# Fitting a minibinder to Nocardia LpqN

The target is LpqN, a lipoprotein from Nocardia; the chain used here may be just one domain of it. The site spans a face of β-strands, the loops around them and a flanking helix. The binder is a helical miniprotein of 66 residues.

Target sequence: MFTSEPGVGGFTLQVPRLPGWTQGQLEGASSPGFVLHRFEAPTADAEMGTATVTVNAYSPIENADAALSTLRTLRATGPGWQESRNEPIEVCGHRGLRVTGIEVTTGLGRQLDFLEFPYESGGSVYPIQVGSQLRVADAARYEADLRTIFDGVRVGP

Starting binder: MDELLRKLEEAIEEAEREGVPKEMTDTGRKLIKAYKGANDAYKLDIYRTALYHFLFAILIARRAAQ

Predicted structure:
Amino acid sequence: MFTSEPGVGGFTLQVPRLPGWTQGQLEGASSPGFVLHRFEAPTADAEMGTATVTVNAYSPIENADAALSTLRTLRATGPGWQESRNEPIEVCGHRGLRVTGIEVTTGLGRQLDFLEFPYESGGSVYPIQVGSQLRVADAARYEADLRTIFDGVRVGP
Amino acid sequence: MDELLRKLEEAIEEAEREGVPKEMTDTGRKLIKAYKGANDAYKLDIYRTALYHFLFAILIARRAAQ
């Protein structure tokens, strides 16, 4: 079960591919960065606002602390952003963060989840972010899928 | 909402002064326009996600230009 593109900066990133999740559109997002994949959850028939997961690697930065600090800056720019979970984790031995929070924009309440870590390879540090969004009302519906996805992220040569 | 757009507009203007490639700054402006037009969760997610990653990428590109 494998969904990552090989060879961003001499490494591979593996993310679980779950039944019913489909590969979504990478509208404009891939041009200046390394948006590797976008996945969309199985949608209830007439319902809109499906849950999504994006898998991203960015251009190298000078060190791991800078990578995590810059990723924190991105999260903090969201309208009405409030974090309810922010805890250290490791991804294949790399120091990282597991983050959950709520964002409200244009009258929409959304839960965002992040797995963020610097990947060091070949003297370069690549910030990695696996992120998800969903409507707050759908959180319980996708909780198990998101846990499986985030717990299964692997990185390596 | 206005914080993300403000930071993005500032980052784009600074990147242009610092010589970051025009293709990148043009992409950023296109994404800002699309995000401002989004009014459903699916489109909002697409463009918000793109804007977050663009902001990260442009900040890194500016550091490299220095």
């Amino acid at each position: 079960m494998f969904t990552s593109e090989p060879g961003v900066g001499g490494f591979t990133l593996q993310v679980p591919r779950l039944p019913g999740w489909t590969q979504g559109q990478l509208e404009g997002a891939s041009s200046p960065g390394f948006v590797l994949h976008r996945f969309e959850a199985p949608t209830a028939d007439a319902e809109m606002g499906t849950a999504t997961v994006t898998v991203n690697a960015y251009s190298p930065i000078e060190n791991a602390d800078a990578a995590l600090s810059t990723l924190r800056t991105l999260r903090a720019t969201g309208p009405g952003w409030q974090e309810s979970r922010n805890e250290p984790i490791e991804v294949c031995g790399h120091r990282g963060l597991r983050v959950t929070g709520i964002e409200v924009t244009t009258g929409l309440g959304r839960q965002l989840d992040f797995l963020e870590f610097p990947y060091e390879s070949g003297g370069s540090v690549y910030p990695i972010q696996v992120g998800s969004q969903l409507r707050v009302a759908d959180a319980a519906r996708y909780e198990a899928d998101l846990r499986t996805i985030f717990d299964g992220v692997r990185v390596g040569p | 909402m206005d914080e993300l757009l403000r930071k993005l507009e500032e980052a784009i203007e600074e990147a242009e002064r610092e010589g970051v490639p025009k293709e990148m700054t043009d992409t950023g402006r296109k994404l800002i326009k699309a995000y401002k037009g989004a009014n459903d969760a699916y489109k909002l997610d697409i463009y918000r996600t793109a804007l977050y990653h663009f902001l990260f990428a442009i900040l890194i590109a500016r550091r490299a230009a220095q």

Nothing here is measured: structures are predicted, and effects on binding are computed from them. Each candidate carries mutations made in the parent, the best binder so far.

## 1. L31S and L44I

The binder takes L31S and L44I, and its predicted grip stays about the same. In a shifted pose, Ser31 on helix 2 only grazes the target's Gly28, where leucine rested, while Ile44 on helix 3 gains contact with the target's Arg110. These changes may offset each other. The parent stays.

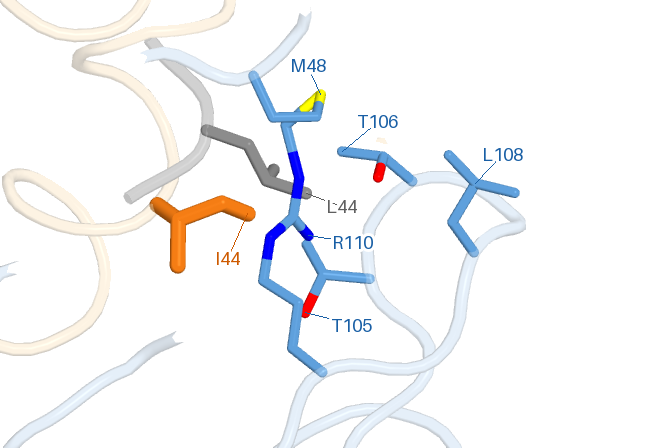
L44I near the target's Met48 and Arg110, with the old side chain gray, the new one orange and target residues blue. Throughout, dashed lines are the polar contacts of just the one model drawn; only those that persist from model to model count as bonds in the text.

## 2. Y42L

Y42L is expected to raise affinity greatly. Tyr42, on helix 3, hydrogen-bonds to the target's Glu40; leucine instead lies against Leu26 and Arg38. The pose shifts, bringing helix 2 against the target's Phe34. The smaller side chain probably lets the whole binder seat better. This candidate becomes the parent.

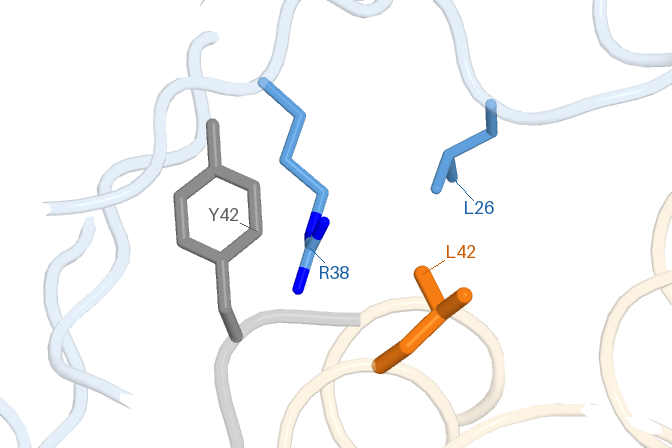
Y42L with the target's Leu26 and Arg38, the old binder superposed on the new pose.

## 3. L42E, Y52L and F56Q

Under L42E, Y52L and F56Q, predicted affinity drops sharply. Glu42 brings a negative charge close to the target's Glu40, and Leu52 lacks tyrosine's hydrogen bond to the target's Arg75 backbone. Gln56 bonds to the target's Ser59 backbone but abandons Ile61, Thr70, Leu71 and Pro127. Repulsion and lost nonpolar contact are both plausible causes.

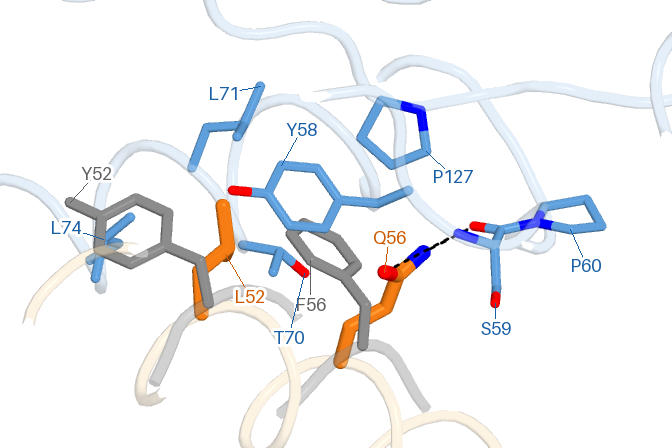
F56Q and Y52L beside the target's Tyr58, Thr70, Leu71 and Pro127.

## 4. K30F

The modelled interface after K30F is less stable. On helix 2, lysine lies against the target's Gly28, whereas phenylalanine contacts Leu26. That looks like a reasonable nonpolar pairing, so the contacts do not explain the loss.

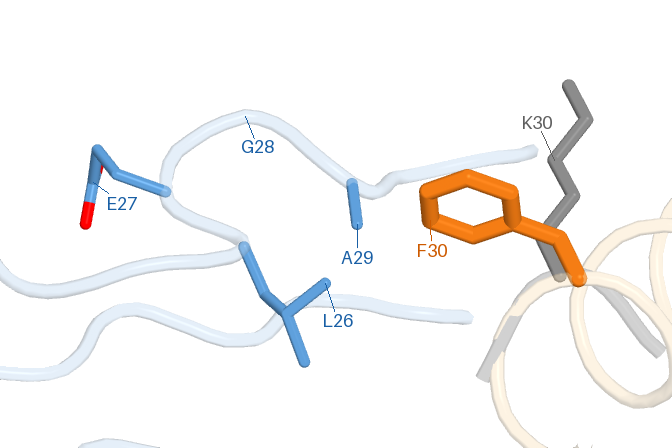
K30F beside the target's loop from Leu26 to Ala29.

## 5. R48S

Given R48S, the candidate is expected to fall far short of the parent. Arg48, on helix 3, rests against the target's Phe114, and with serine the complex cannot be modelled reliably. Serine is presumably too short to cover this part of the sheet.

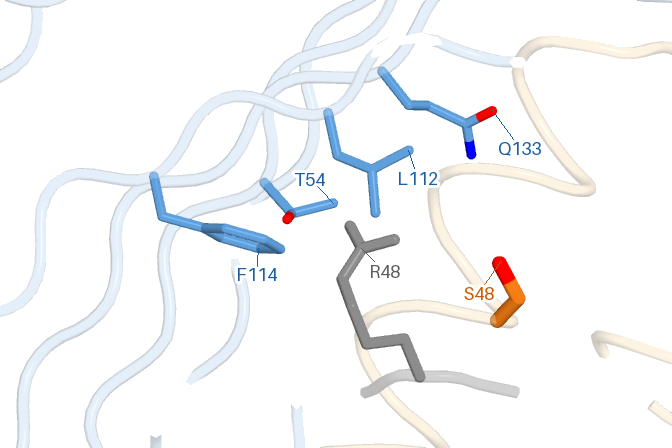
R48S near the target's Leu112 and Phe114, the candidate superposed on the parent's pose.

## 6. A34V, L42Y and L51F

The binder is altered by A34V, L42Y and L51F, and its predicted grip loosens greatly. Val34 and Phe51 make new contacts with the target's Leu26 and Thr77, respectively. Tyr42 recovers its hydrogen bond to the target's Glu40 but leaves Leu26. Candidate 2 makes this reversion the main suspect, although the other mutations may contribute.

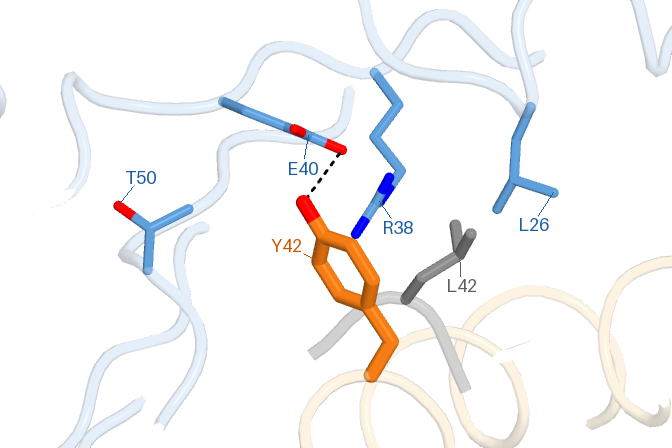
L42Y among the target's Leu26, Arg38 and Glu40.

## 7. A38G and Y52A

A38G with Y52A is expected to raise affinity. Binder position 38, in a loop, makes no lasting contact either way. Ala52 keeps the target's Tyr58 but gives up Leu71, Leu74, Arg75 and Gln129, while the binder's Asn39 gains the target's Met48. Removing bulk or freeing the loop may improve the fit, but the effects cannot be separated. Both mutations pass into the new parent.

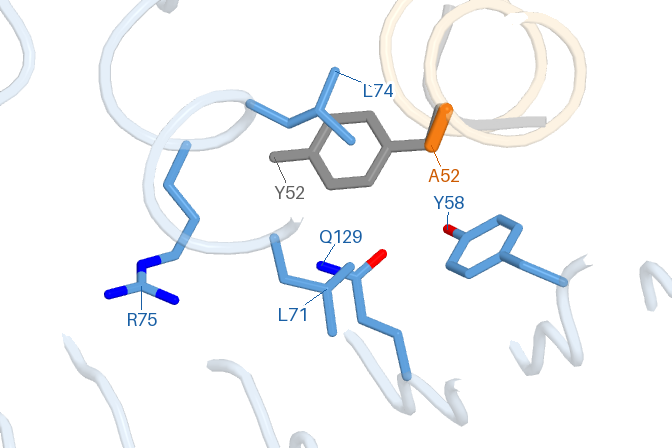
Y52A facing the target's Tyr58, Leu71, Leu74 and Arg75.

## 8. E23I and A41D

Under E23I and A41D, computed affinity goes down. Ile23 trades the target's Ser31 for Pro32. Ala41, early in helix 3, makes a backbone hydrogen bond with the target's Met48; aspartate loses it, instead bonding to Thr50 and forming a salt bridge with Arg110. The binder's Asn39 also leaves the target's Glu47–Gly49 loop. The new charge pair may not repay that lost fit.

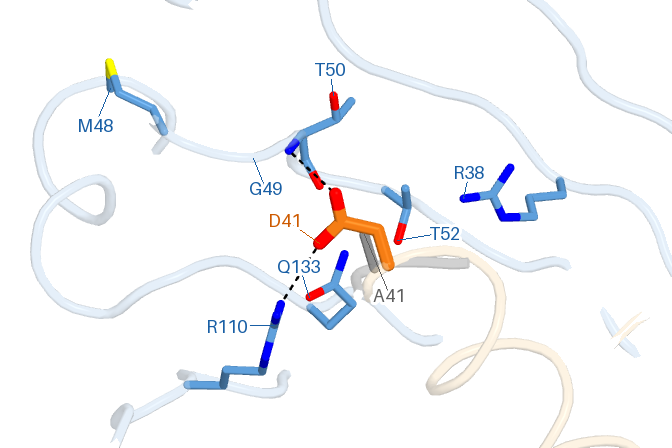
A41D with the target's Met48, Gly49, Thr50 and Arg110.

## 9. D45G

The predicted interface after D45G is far less stable. Asp45, on helix 3, forms a salt bridge with the target's Arg38, hydrogen-bonds to Thr52 and touches Thr54. With glycine, no reliable pose emerges. The carboxylate probably anchors the helix to the sheet, and glycine may also weaken the helix itself.

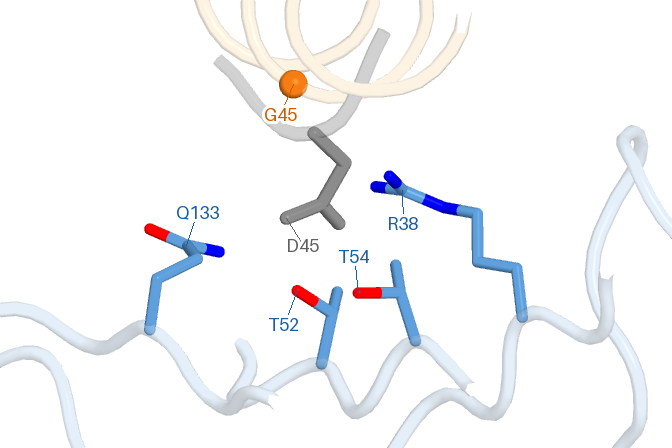
D45G opposite the target's Arg38, Thr52 and Thr54.

## 10. M24D, T49I and I60S

Given M24D, T49I and I60S, the candidate is expected to outbind the parent. Asp24 swaps contact with the target's Phe34 for a hydrogen bond to Ser31. Ile49 keeps threonine's contacts with the target's Leu36, Thr54 and Asn56 and adds Phe34. Ser60 gains a hydrogen bond to the target's Pro60 backbone. Nonpolar bulk on the sheet and polar groups at the loops make chemical sense, though no mutation can be credited alone. All three are carried forward.

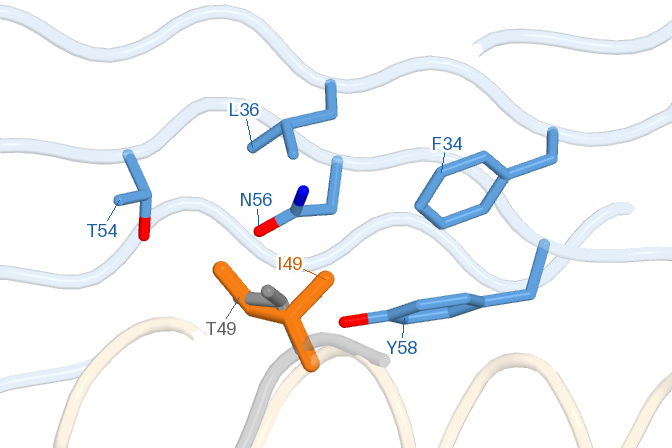
T49I among the target's Phe34, Leu36, Thr54 and Asn56.

## 11. L42Q and I46V

With L42Q and I46V, the binder's predicted grip holds. Gln42 lies against the target's Arg38 as leucine does, and position 46 only brushes the target's Leu26 in either form. Position 42 therefore seems to tolerate a polar residue that is uncharged and of moderate size. The parent is unchanged.

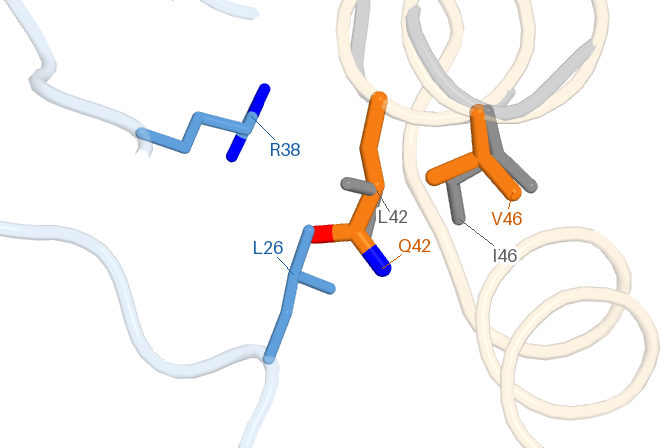
L42Q and I46V near the target's Leu26 and Arg38.

## 12. F56L

F56L is expected to lower affinity. Leucine, on helix 3, still meets the target's Tyr58, Thr70 and Pro127 but no longer reaches Ile61 or Leu71. The binder's Arg63 also loses its hydrogen bonds to the target's Gly123 and Ser124. Being nonpolar is apparently not enough to fill this pocket.

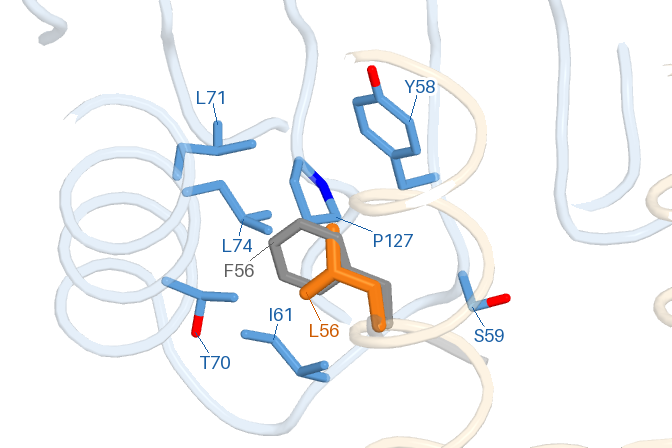
F56L among the target's Tyr58, Ile61, Thr70, Leu71 and Pro127.

## 13. R48H and L51M

Under R48H and L51M, predicted affinity holds steady. His48 leaves the target's Phe114, touching Leu112 and hydrogen-bonding to Glu103 instead. Met51, like leucine, only skims the target's helix. Set beside the serine result, this suggests that position 48 needs a sizeable side chain, though not necessarily arginine. The parent stays.

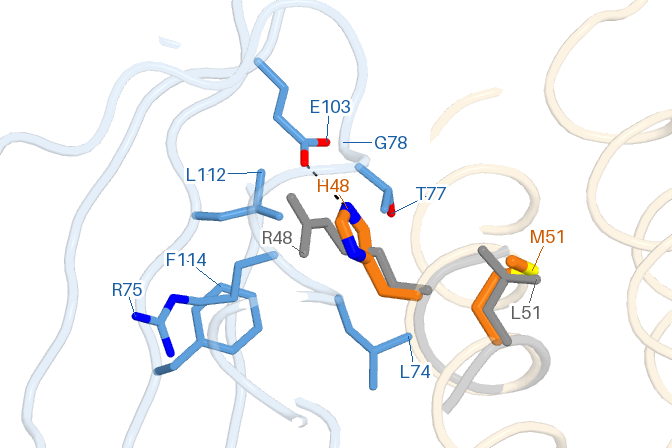
R48H and L51M with the target's Leu74, Glu103, Leu112 and Phe114.

## 14. F56Y

The modelled interface after F56Y is much less stable. Tyrosine picks up the target's Ser59 and Leu74 but loses Ile61 and Leu71, and its hydroxyl finds no hydrogen bond to the target. Further away, the binder's Asn39 and Asp40 let go of the target's Glu47. The hydroxyl probably keeps the ring from seating in this largely nonpolar pocket.

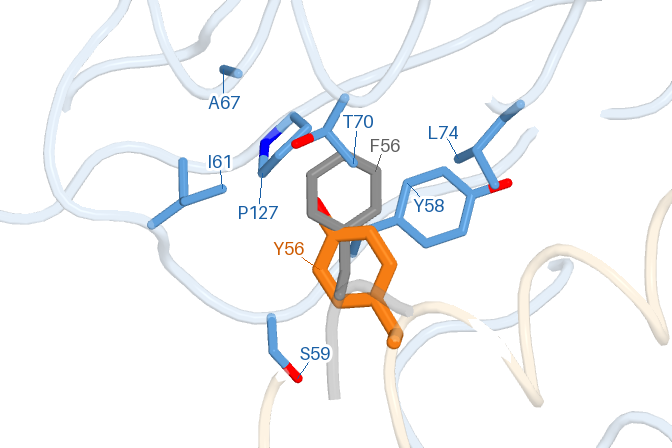
F56Y among the target's Tyr58, Ser59, Ile61, Thr70 and Leu74.

## 15. L44I, Y47F and H53R

Given L44I, Y47F and H53R, the candidate is expected to bind far more weakly than the parent. Ile44 keeps the target's Arg110, and Phe47 loses only a glancing contact with Thr77. Arg53 retains the target's Phe34, adds Tyr58 and hydrogen-bonds to Ser31, while the binder's Asp24 and Leu31 lose Ser31 and Phe34, respectively. The long arginine may displace helix 2, though it is not tested alone.

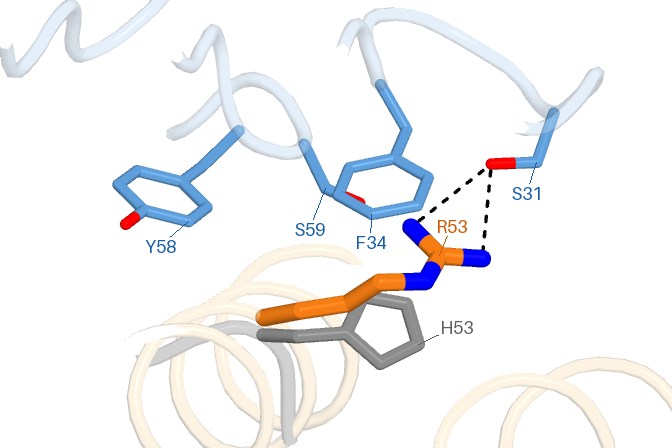
H53R beside the target's Ser31, Phe34 and Tyr58.

## 16. E23L and K30I

The binder takes E23L and K30I, and its computed grip is essentially unchanged. Leu23 rests on the target's Pro32 as glutamate does. Ile30 keeps the target's Ala29 but cannot make lysine's hydrogen bond to the Gly28 backbone, which appears dispensable. Neither mutation is kept.

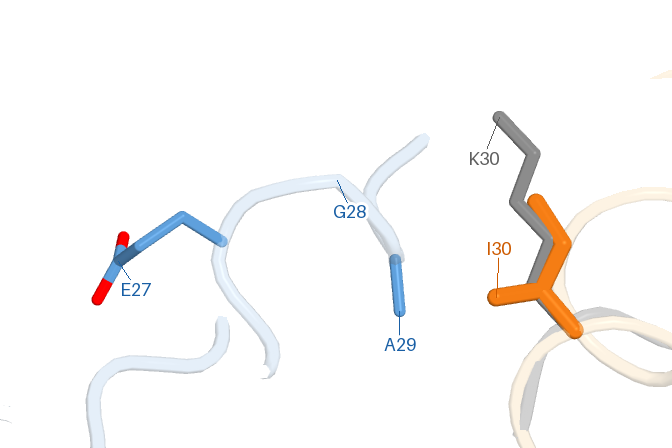
K30I beside the target's Glu27, Gly28 and Ala29.

## 17. E23D

E23D is expected to leave affinity intact. Glutamate lies against the target's Pro32, while the shorter aspartate only just reaches Ser31 and Pro32. This contact on helix 2 seems to contribute little, and the parent stays.

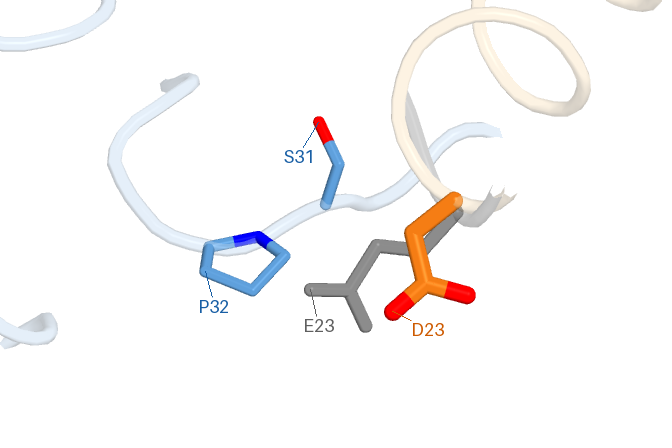
E23D near the target's Ser31 and Pro32.

## 18. T27I, D45K and Y47H

Under T27I, D45K and Y47H, predicted affinity falls steeply. Ile27 loses threonine's hydrogen bond to the target's Ser30 backbone, and His47 makes no lasting contact. Lys45 hydrogen-bonds to the target's Thr52 and Gly131 but forfeits the Arg38 salt bridge, and the binder's Asn39 and Asp40 lose the target's Glu47. Given the D45G result, the charge reversal is the likeliest cause, though it is not isolated.

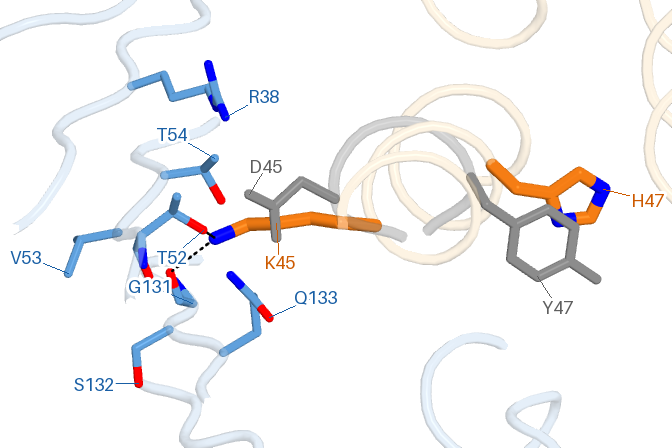
D45K and Y47H, with the target's Arg38, Thr52, Gly131 and Gln133.

## The best design and what the target wants

Candidate 10 is the best overall, carrying M24D, A38G, Y42L, T49I, Y52A and I60S. Its interface is modelled with confidence, and it is predicted to bind far better than the starting design.

Final binder: MDELLRKLEEAIEEAEREGVPKEDTDTGRKLIKAYKGGNDALKLDIYRIALAHFLFAILSARRAAQ

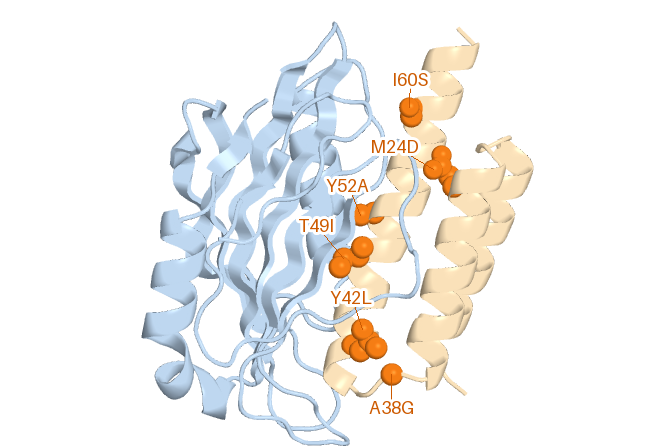
The final complex, with the target pale blue, the binder pale orange and side chains that differ from the start as orange spheres.

The predictions favor an interface carried by helix 3. Its clearest preferences are aspartate at 45, paired with the target's Arg38; a sizeable residue at 48, arginine or histidine, near the target's Leu112 and Phe114; and phenylalanine at 56, between the target's Tyr58, Ile61, Leu71 and Pro127. Position 42 does best with a medium, uncharged side chain such as leucine or glutamine.

With support only from combined mutations, they also favor the binder's Asp24, Gly38, Ile49, Ala52 and Ser60, and keeping Ala41 and His53. Position 23 is permissive.

The models argue against tyrosine at 42, phenylalanine at 30, glycine at 45, serine at 48, and leucine or tyrosine at 56. Glutamate at 42, lysine at 45 and glutamine at 56 are also suspect. New contacts are best avoided when they pull the binder away from the target's Phe34 or its Glu47–Gly49 loop.